Scientist: The target is the toxin of a phage/plasmid maintenance toxin/antidote system from Enterobacterales: MIFLTANDIAEFNAEIIPNGRPDNSKIEAVASRVLNAHHYDNVDDVYQLAAIYLIAISRGHIFLDGNKRTAFQSMALFLGINGVDLCASNQLEELTVEAAQGKIGVEQITEQLRELTE

The starting binder is a nanobody, numbered sequentially along its chain: QVQLQESGGGLVQPGGSLRLSCAASGFTFSDYAMSWVRQAPGEGREWVSSILPKGGLTYYADSVKGRFTIARDNVKNTLYLLMDSLKSDDTAVYYCARALSSSYYFINAYWGQGTQVTVSS

Colleague: None of these binders has been made or tested; structures and binding effects alike are predictions.

Scientist: What does K54Y, in the binder's CDR2, do?

Colleague: Predicted affinity is lower, so the starting design remains the incumbent. Lys54 only grazes the target's Glu15, and with tyrosine there the binder cannot be placed reliably. A flexible, positive side chain may suit this acidic neighbour better than a bulky neutral ring does, even with little direct contact.

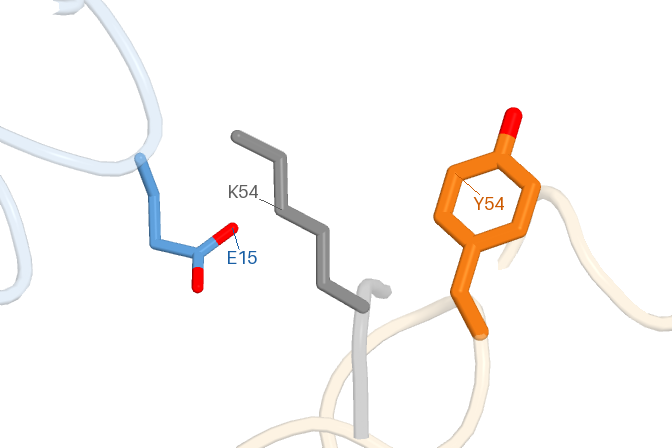
K54Y beside the target's Glu15, with the old side chain in gray, the new one in orange and target residues in blue. The close-ups each come from a single predicted structure, whose polar contacts are dashed; the text goes by what most predictions agree on, which may be fewer bonds.

Scientist: How about I107T, in CDR3?

Colleague: Predicted affinity is about the same, and the incumbent stays. Ile107 rests against the target's Phe72, Ala88 and Leu92, and threonine reaches the same residues. Both side chains branch close to the backbone, so threonine may preserve enough of the shape to offset bringing a hydroxyl into a nonpolar patch.

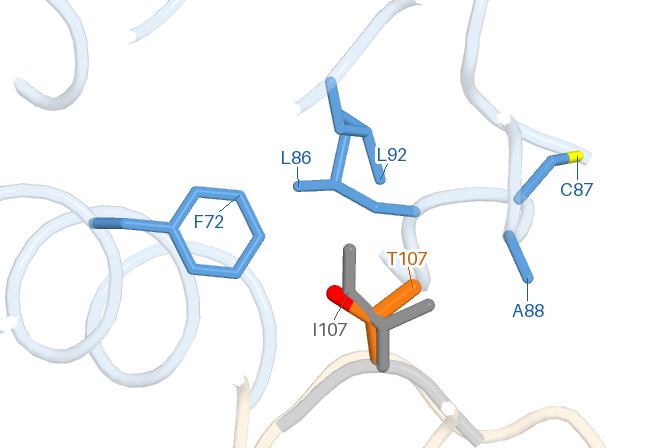
I107T with the target's Phe72, Ala88 and Leu92.

Scientist: And I107L at the same position?

Colleague: That leaves predicted affinity essentially level, so it is not kept. Leucine retains the contacts with the target's Phe72, Ala88 and Leu92 and also reaches Leu86 and Cys87. It has the same volume as isoleucine, differently branched, and spreading that volume over more neighbours apparently brings no advantage.

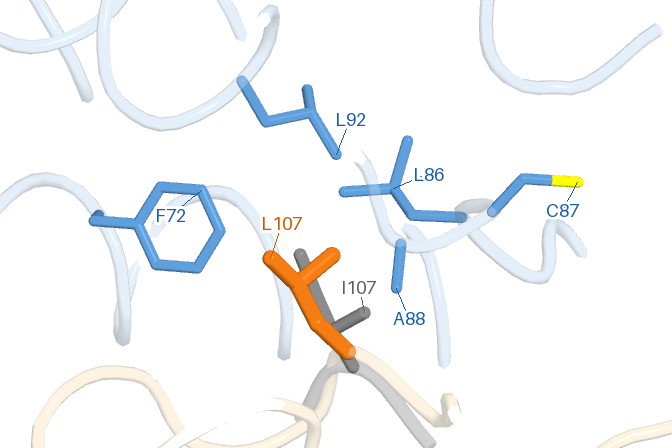
I107L among the target's Phe72, Leu86, Cys87, Ala88 and Leu92.

Scientist: What happens with L57I, in CDR2?

Colleague: There is no real shift in predicted affinity, and Leu57 stays. Either side chain lies against the target's Glu11, while the binder's Leu52 loses contact with the target's Phe12 in this candidate. Neither hydrocarbon can hydrogen-bond to a carboxylate, which may be why they are interchangeable here.

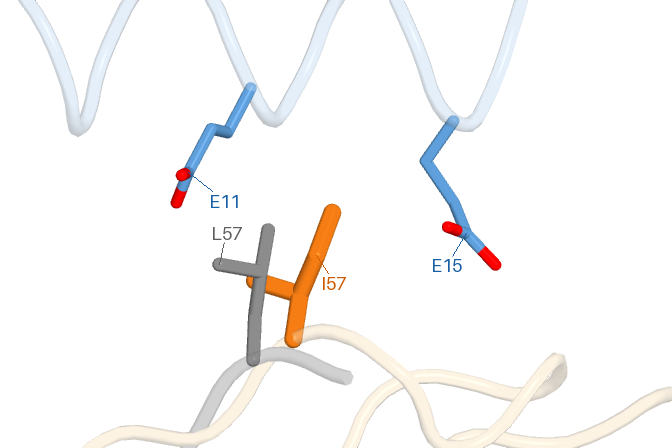
L57I near the target's Glu11 and Glu15.

Scientist: How does Y104H, in CDR3, fare?

Colleague: It has lower predicted affinity and is set aside. Tyr104 lies against the target's Arg69 and Phe72, whereas the histidine candidate yields no dependable bound structure. A broad aromatic ring is a good partner for both arginine and phenylalanine, and histidine's smaller, more polar ring probably covers them less well.

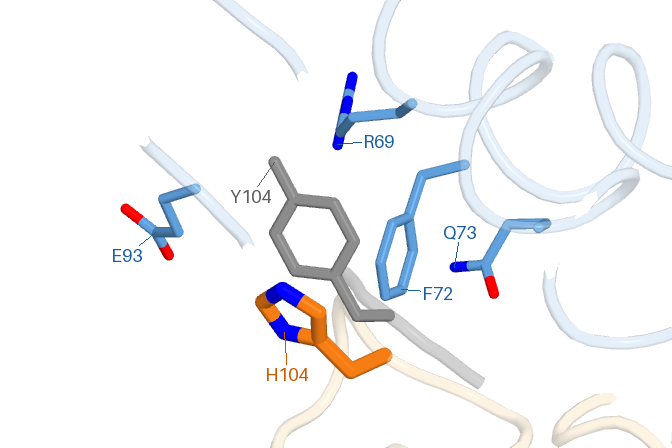
Y104H with the target's Arg69, Phe72, Gln73 and Glu93.

Scientist: What about I107V, in the same loop?

Colleague: Predicted affinity is higher, and this candidate becomes the incumbent. Valine keeps the target's Phe72, Ala88 and Leu92 as neighbours and adds Leu86. Elsewhere, the binder's Pro53 now meets the target's Glu15, Lys54 hydrogen-bonds to that glutamate through its backbone, and Ser103 reaches the target's Arg69, although Leu52 parts from the target's Phe12. Valine is one carbon smaller than isoleucine yet still nonpolar, which may let the whole binder settle more closely.

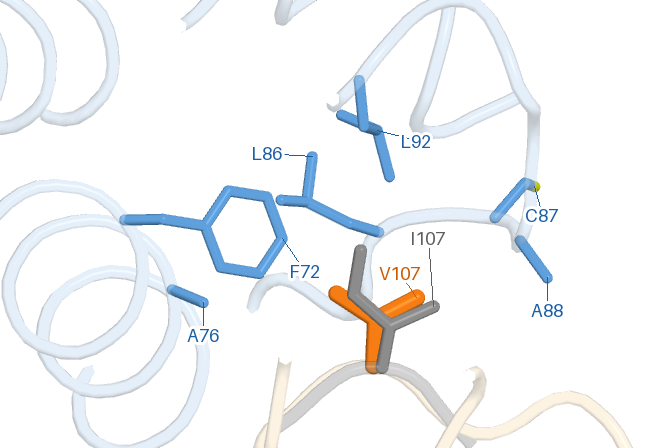
I107V among the target's Phe72, Leu86, Ala88 and Leu92.

Scientist: What does F106M do, one position earlier in CDR3?

Colleague: Predicted affinity is far lower, so Phe106 stays. Its ring sits among the target's Phe12, Gln73, Ala76 and Leu77, all in helices. With methionine, no trustworthy arrangement of the complex emerges. Methionine is hydrophobic too, so the site seems to need the flat, rigid shape of the ring as well.

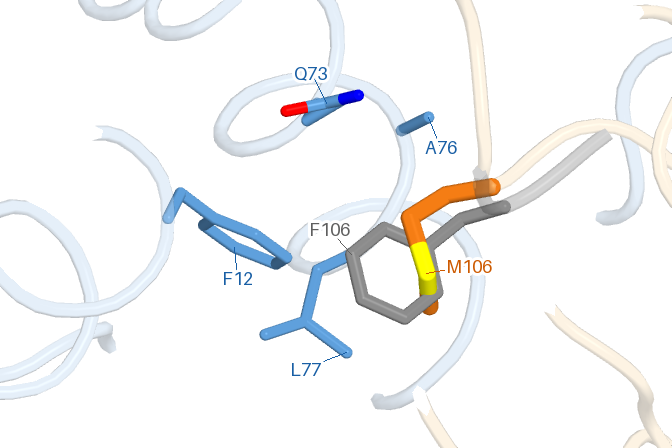
F106M with the target's Phe12, Gln73, Ala76 and Leu77.

Scientist: And P53S, in CDR2?

Colleague: This candidate comes out lower in predicted affinity, and proline is retained. Pro53 leans on the target's Glu15, and serine forms a hydrogen bond to it instead. However, the binder's Lys54 loses both its backbone hydrogen bond and its packing with Glu15, and Tyr104 loses touch with the target's Arg69. Proline restricts the backbone, so it may hold the loop in a shape worth more than the new bond.

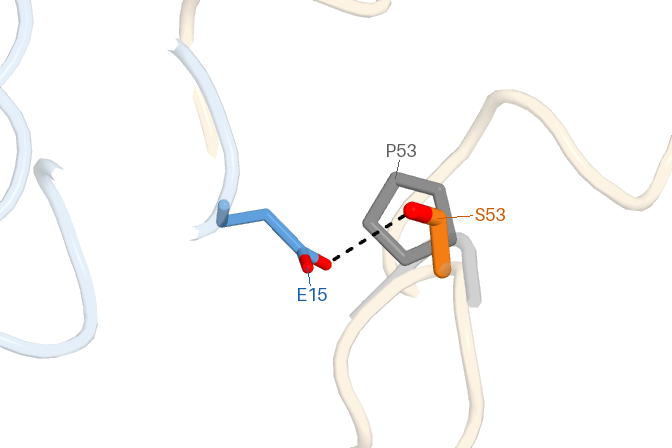
P53S beside the target's Glu15.

Scientist: Where does Y104N, in CDR3, land?

Colleague: Far below the incumbent in predicted affinity, so it is dropped. In the incumbent, Tyr104 contacts the target's Glu93 as well as Arg69 and Phe72. The asparagine candidate has no reliable placement. Its amide can form hydrogen bonds, but is presumably too short to span those residues and offers no aromatic face.

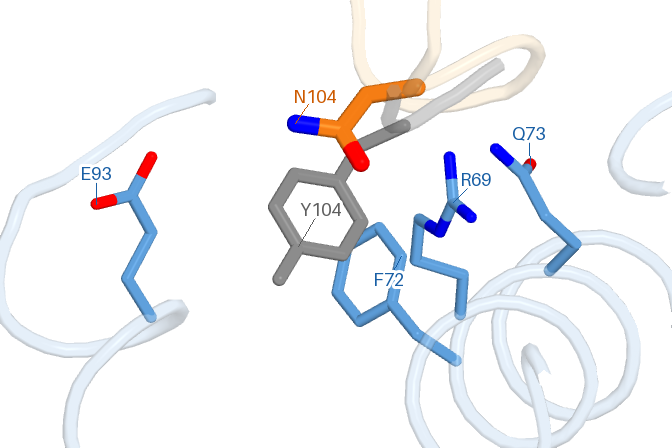
Y104N near the target's Arg69, Phe72, Gln73 and Glu93.

Scientist: What comes of F106R, also in CDR3?

Colleague: Much lower predicted affinity, and the incumbent stands. Phenylalanine fits against the target's Phe12, Gln73, Ala76 and Leu77, while arginine leaves the binding geometry uncertain. Like methionine it lacks the ring, and it would also bring a charge into a mostly nonpolar site, where shedding water is likely to be costly.

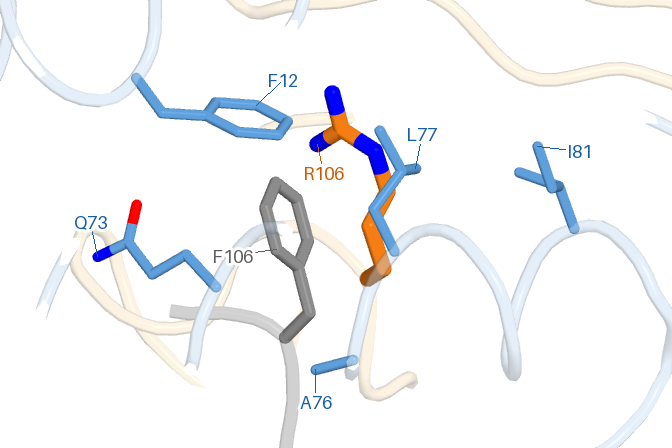
F106R among the target's Phe12, Gln73, Ala76, Leu77 and Ile81.

Scientist: How about A109D, near the end of CDR3?

Colleague: Predicted affinity is higher, so Asp109 joins Val107 in the incumbent. Alanine and aspartate both only brush the target's Ala88, so the local contact does not explain the gain. The differences lie elsewhere: the binder's Tyr59 gains a hydrogen bond to the target's Glu11, and Leu100 settles against the target's Ala88. Aspartate may act indirectly, by altering how CDR3 sits.

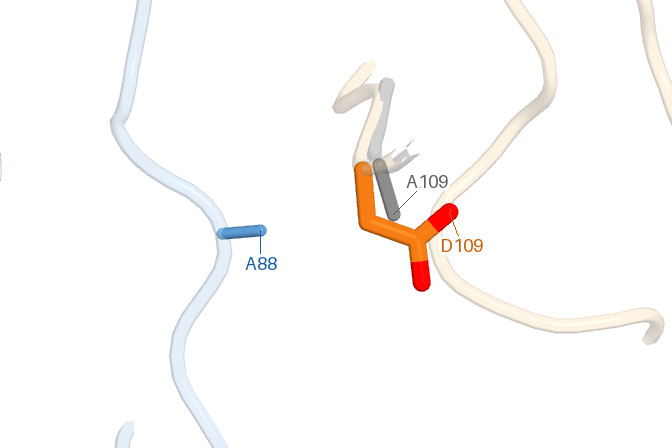
A109D beside the target's Ala88.

Scientist: What is the effect of Y59L, in CDR2?

Colleague: Predicted affinity ends up far lower, and Tyr59 is kept. Tyrosine hydrogen-bonds to the target's Glu11 while lying against Phe12 and Leu77. The leucine candidate cannot be positioned with confidence. Tyrosine seems suited to this boundary between charged and nonpolar surface, but leucine removes ring and hydroxyl together, so their contributions cannot be separated.

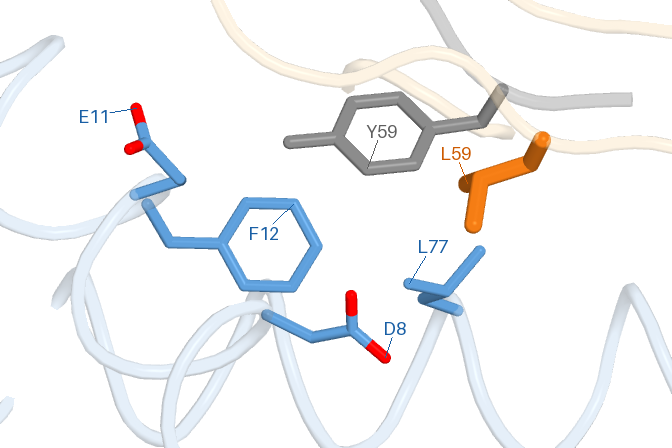
Y59L with the target's Asp8, Glu11, Phe12 and Leu77.

Scientist: And L57H, in that same loop?

Colleague: It gives higher predicted affinity and is carried forward with Val107 and Asp109. Leucine simply rests against the target's Glu11; histidine keeps that contact and adds a hydrogen bond. A ring nitrogen can donate to a carboxylate, which neither leucine nor isoleucine can do, so the polar match is a plausible reason for the gain.

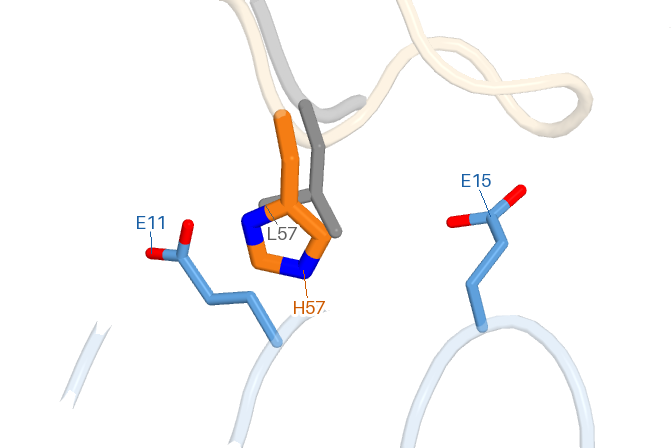
L57H near the target's Glu11 and Glu15.

Scientist: How does S103D, in CDR3, compare?

Colleague: Predicted affinity is practically unchanged, so the incumbent keeps serine. Both residues touch the target's Arg69 and make a backbone hydrogen bond to its Gln73, and aspartate adds a salt bridge with Arg69. The cost of drawing the charged groups away from water may cancel their attraction.

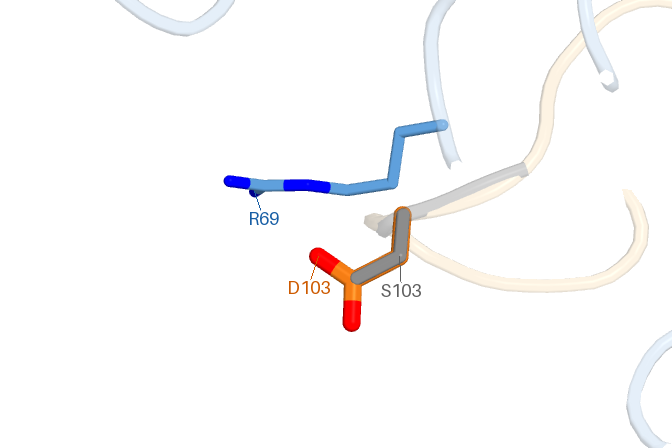
S103D beside the target's Arg69.

Scientist: What about L100E, early in CDR3?

Colleague: That makes predicted affinity much lower, and leucine stays. Leu100 sits against Ala88 in a target loop, and the glutamate candidate has no convincing bound arrangement. Alanine's methyl group offers nothing to balance a charge, so a carboxylate is probably a poor substitute for a nonpolar partner.

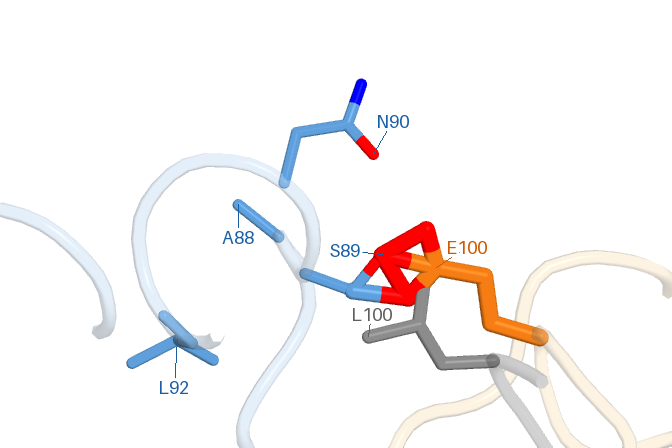
L100E with the target's Ala88, Ser89, Asn90 and Leu92.

Scientist: What does Y104E do in that loop?

Colleague: Predicted affinity is far lower, leaving the incumbent in place. Tyrosine spans the target's Arg69, Phe72 and Glu93, while the complex with glutamate is too uncertain to read. Glutamate could in principle pair with Arg69, but it lacks a ring and might repel Glu93. Histidine costs less than asparagine or glutamate, albeit on an earlier incumbent, which fits a preference for aromatic surface.

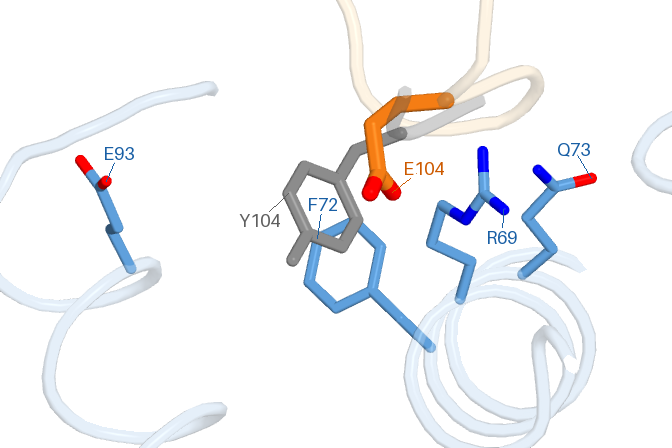
Y104E among the target's Arg69, Phe72, Gln73 and Glu93.

Scientist: And V107M, further along CDR3?

Colleague: This change sends predicted affinity far lower, so valine remains. Val107 nestles among the target's Phe72, Leu86, Ala88 and Leu92, and methionine gives no dependable placement. Since threonine, isoleucine and leucine are tolerated, methionine's longer, unbranched chain may reach further than the space allows.

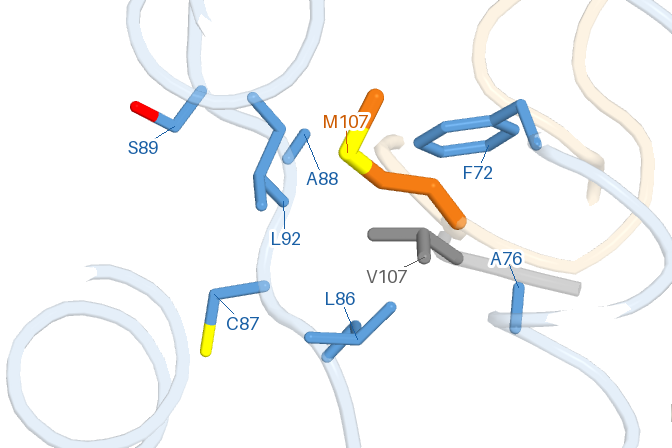
V107M with the target's Phe72, Leu86, Ala88 and Leu92.

Scientist: Which design is best overall?

Colleague: The one carrying I107V, A109D and L57H. Its predicted affinity is far higher than that of the start, and its interface is modelled with moderate confidence. Its sequence is: QVQLQESGGGLVQPGGSLRLSCAASGFTFSDYAMSWVRQAPGEGREWVSSILPKGGHTYYADSVKGRFTIARDNVKNTLYLLMDSLKSDDTAVYYCARALSSSYYFVNDYWGQGTQVTVSS

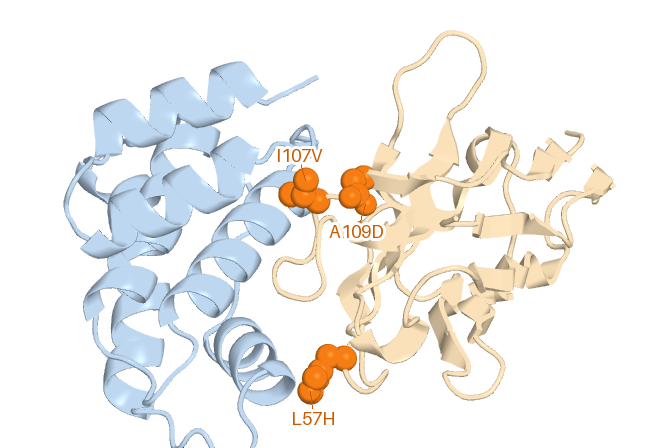
The whole final complex, with the target in pale blue, the binder in pale orange and side chains that differ from the start as orange spheres.

Scientist: So what does this target want from a binder?

Colleague: The predictions favor an aromatic core: Phe106 against the target's Phe12, Gln73, Ala76 and Leu77; Tyr104 across its Arg69, Phe72 and Glu93; and Tyr59 linking its Glu11 to Phe12 and Leu77. Around the target's Ala88, they favor a small, branched, nonpolar valine at binder position 107 and leucine at 100. Aspartate is preferred to alanine at 109, apparently indirectly.

Facing the target's acidic Glu11 and Glu15, they favor a hydrogen-bonding histidine at binder position 57, a rigid proline at 53 and lysine at 54. The binder's Tyr105 and framework residues Trp47 and Asp62 also contact the target, though no candidate tests them.

The predictions argue against replacing the core rings, putting a long side chain at 107, or bringing charge to 100 or 106. An added polar bond is not enough in itself: the salt bridge at 103 brings no predicted gain, and the hydrogen bond at 53 comes with lost contacts nearby and lower predicted affinity.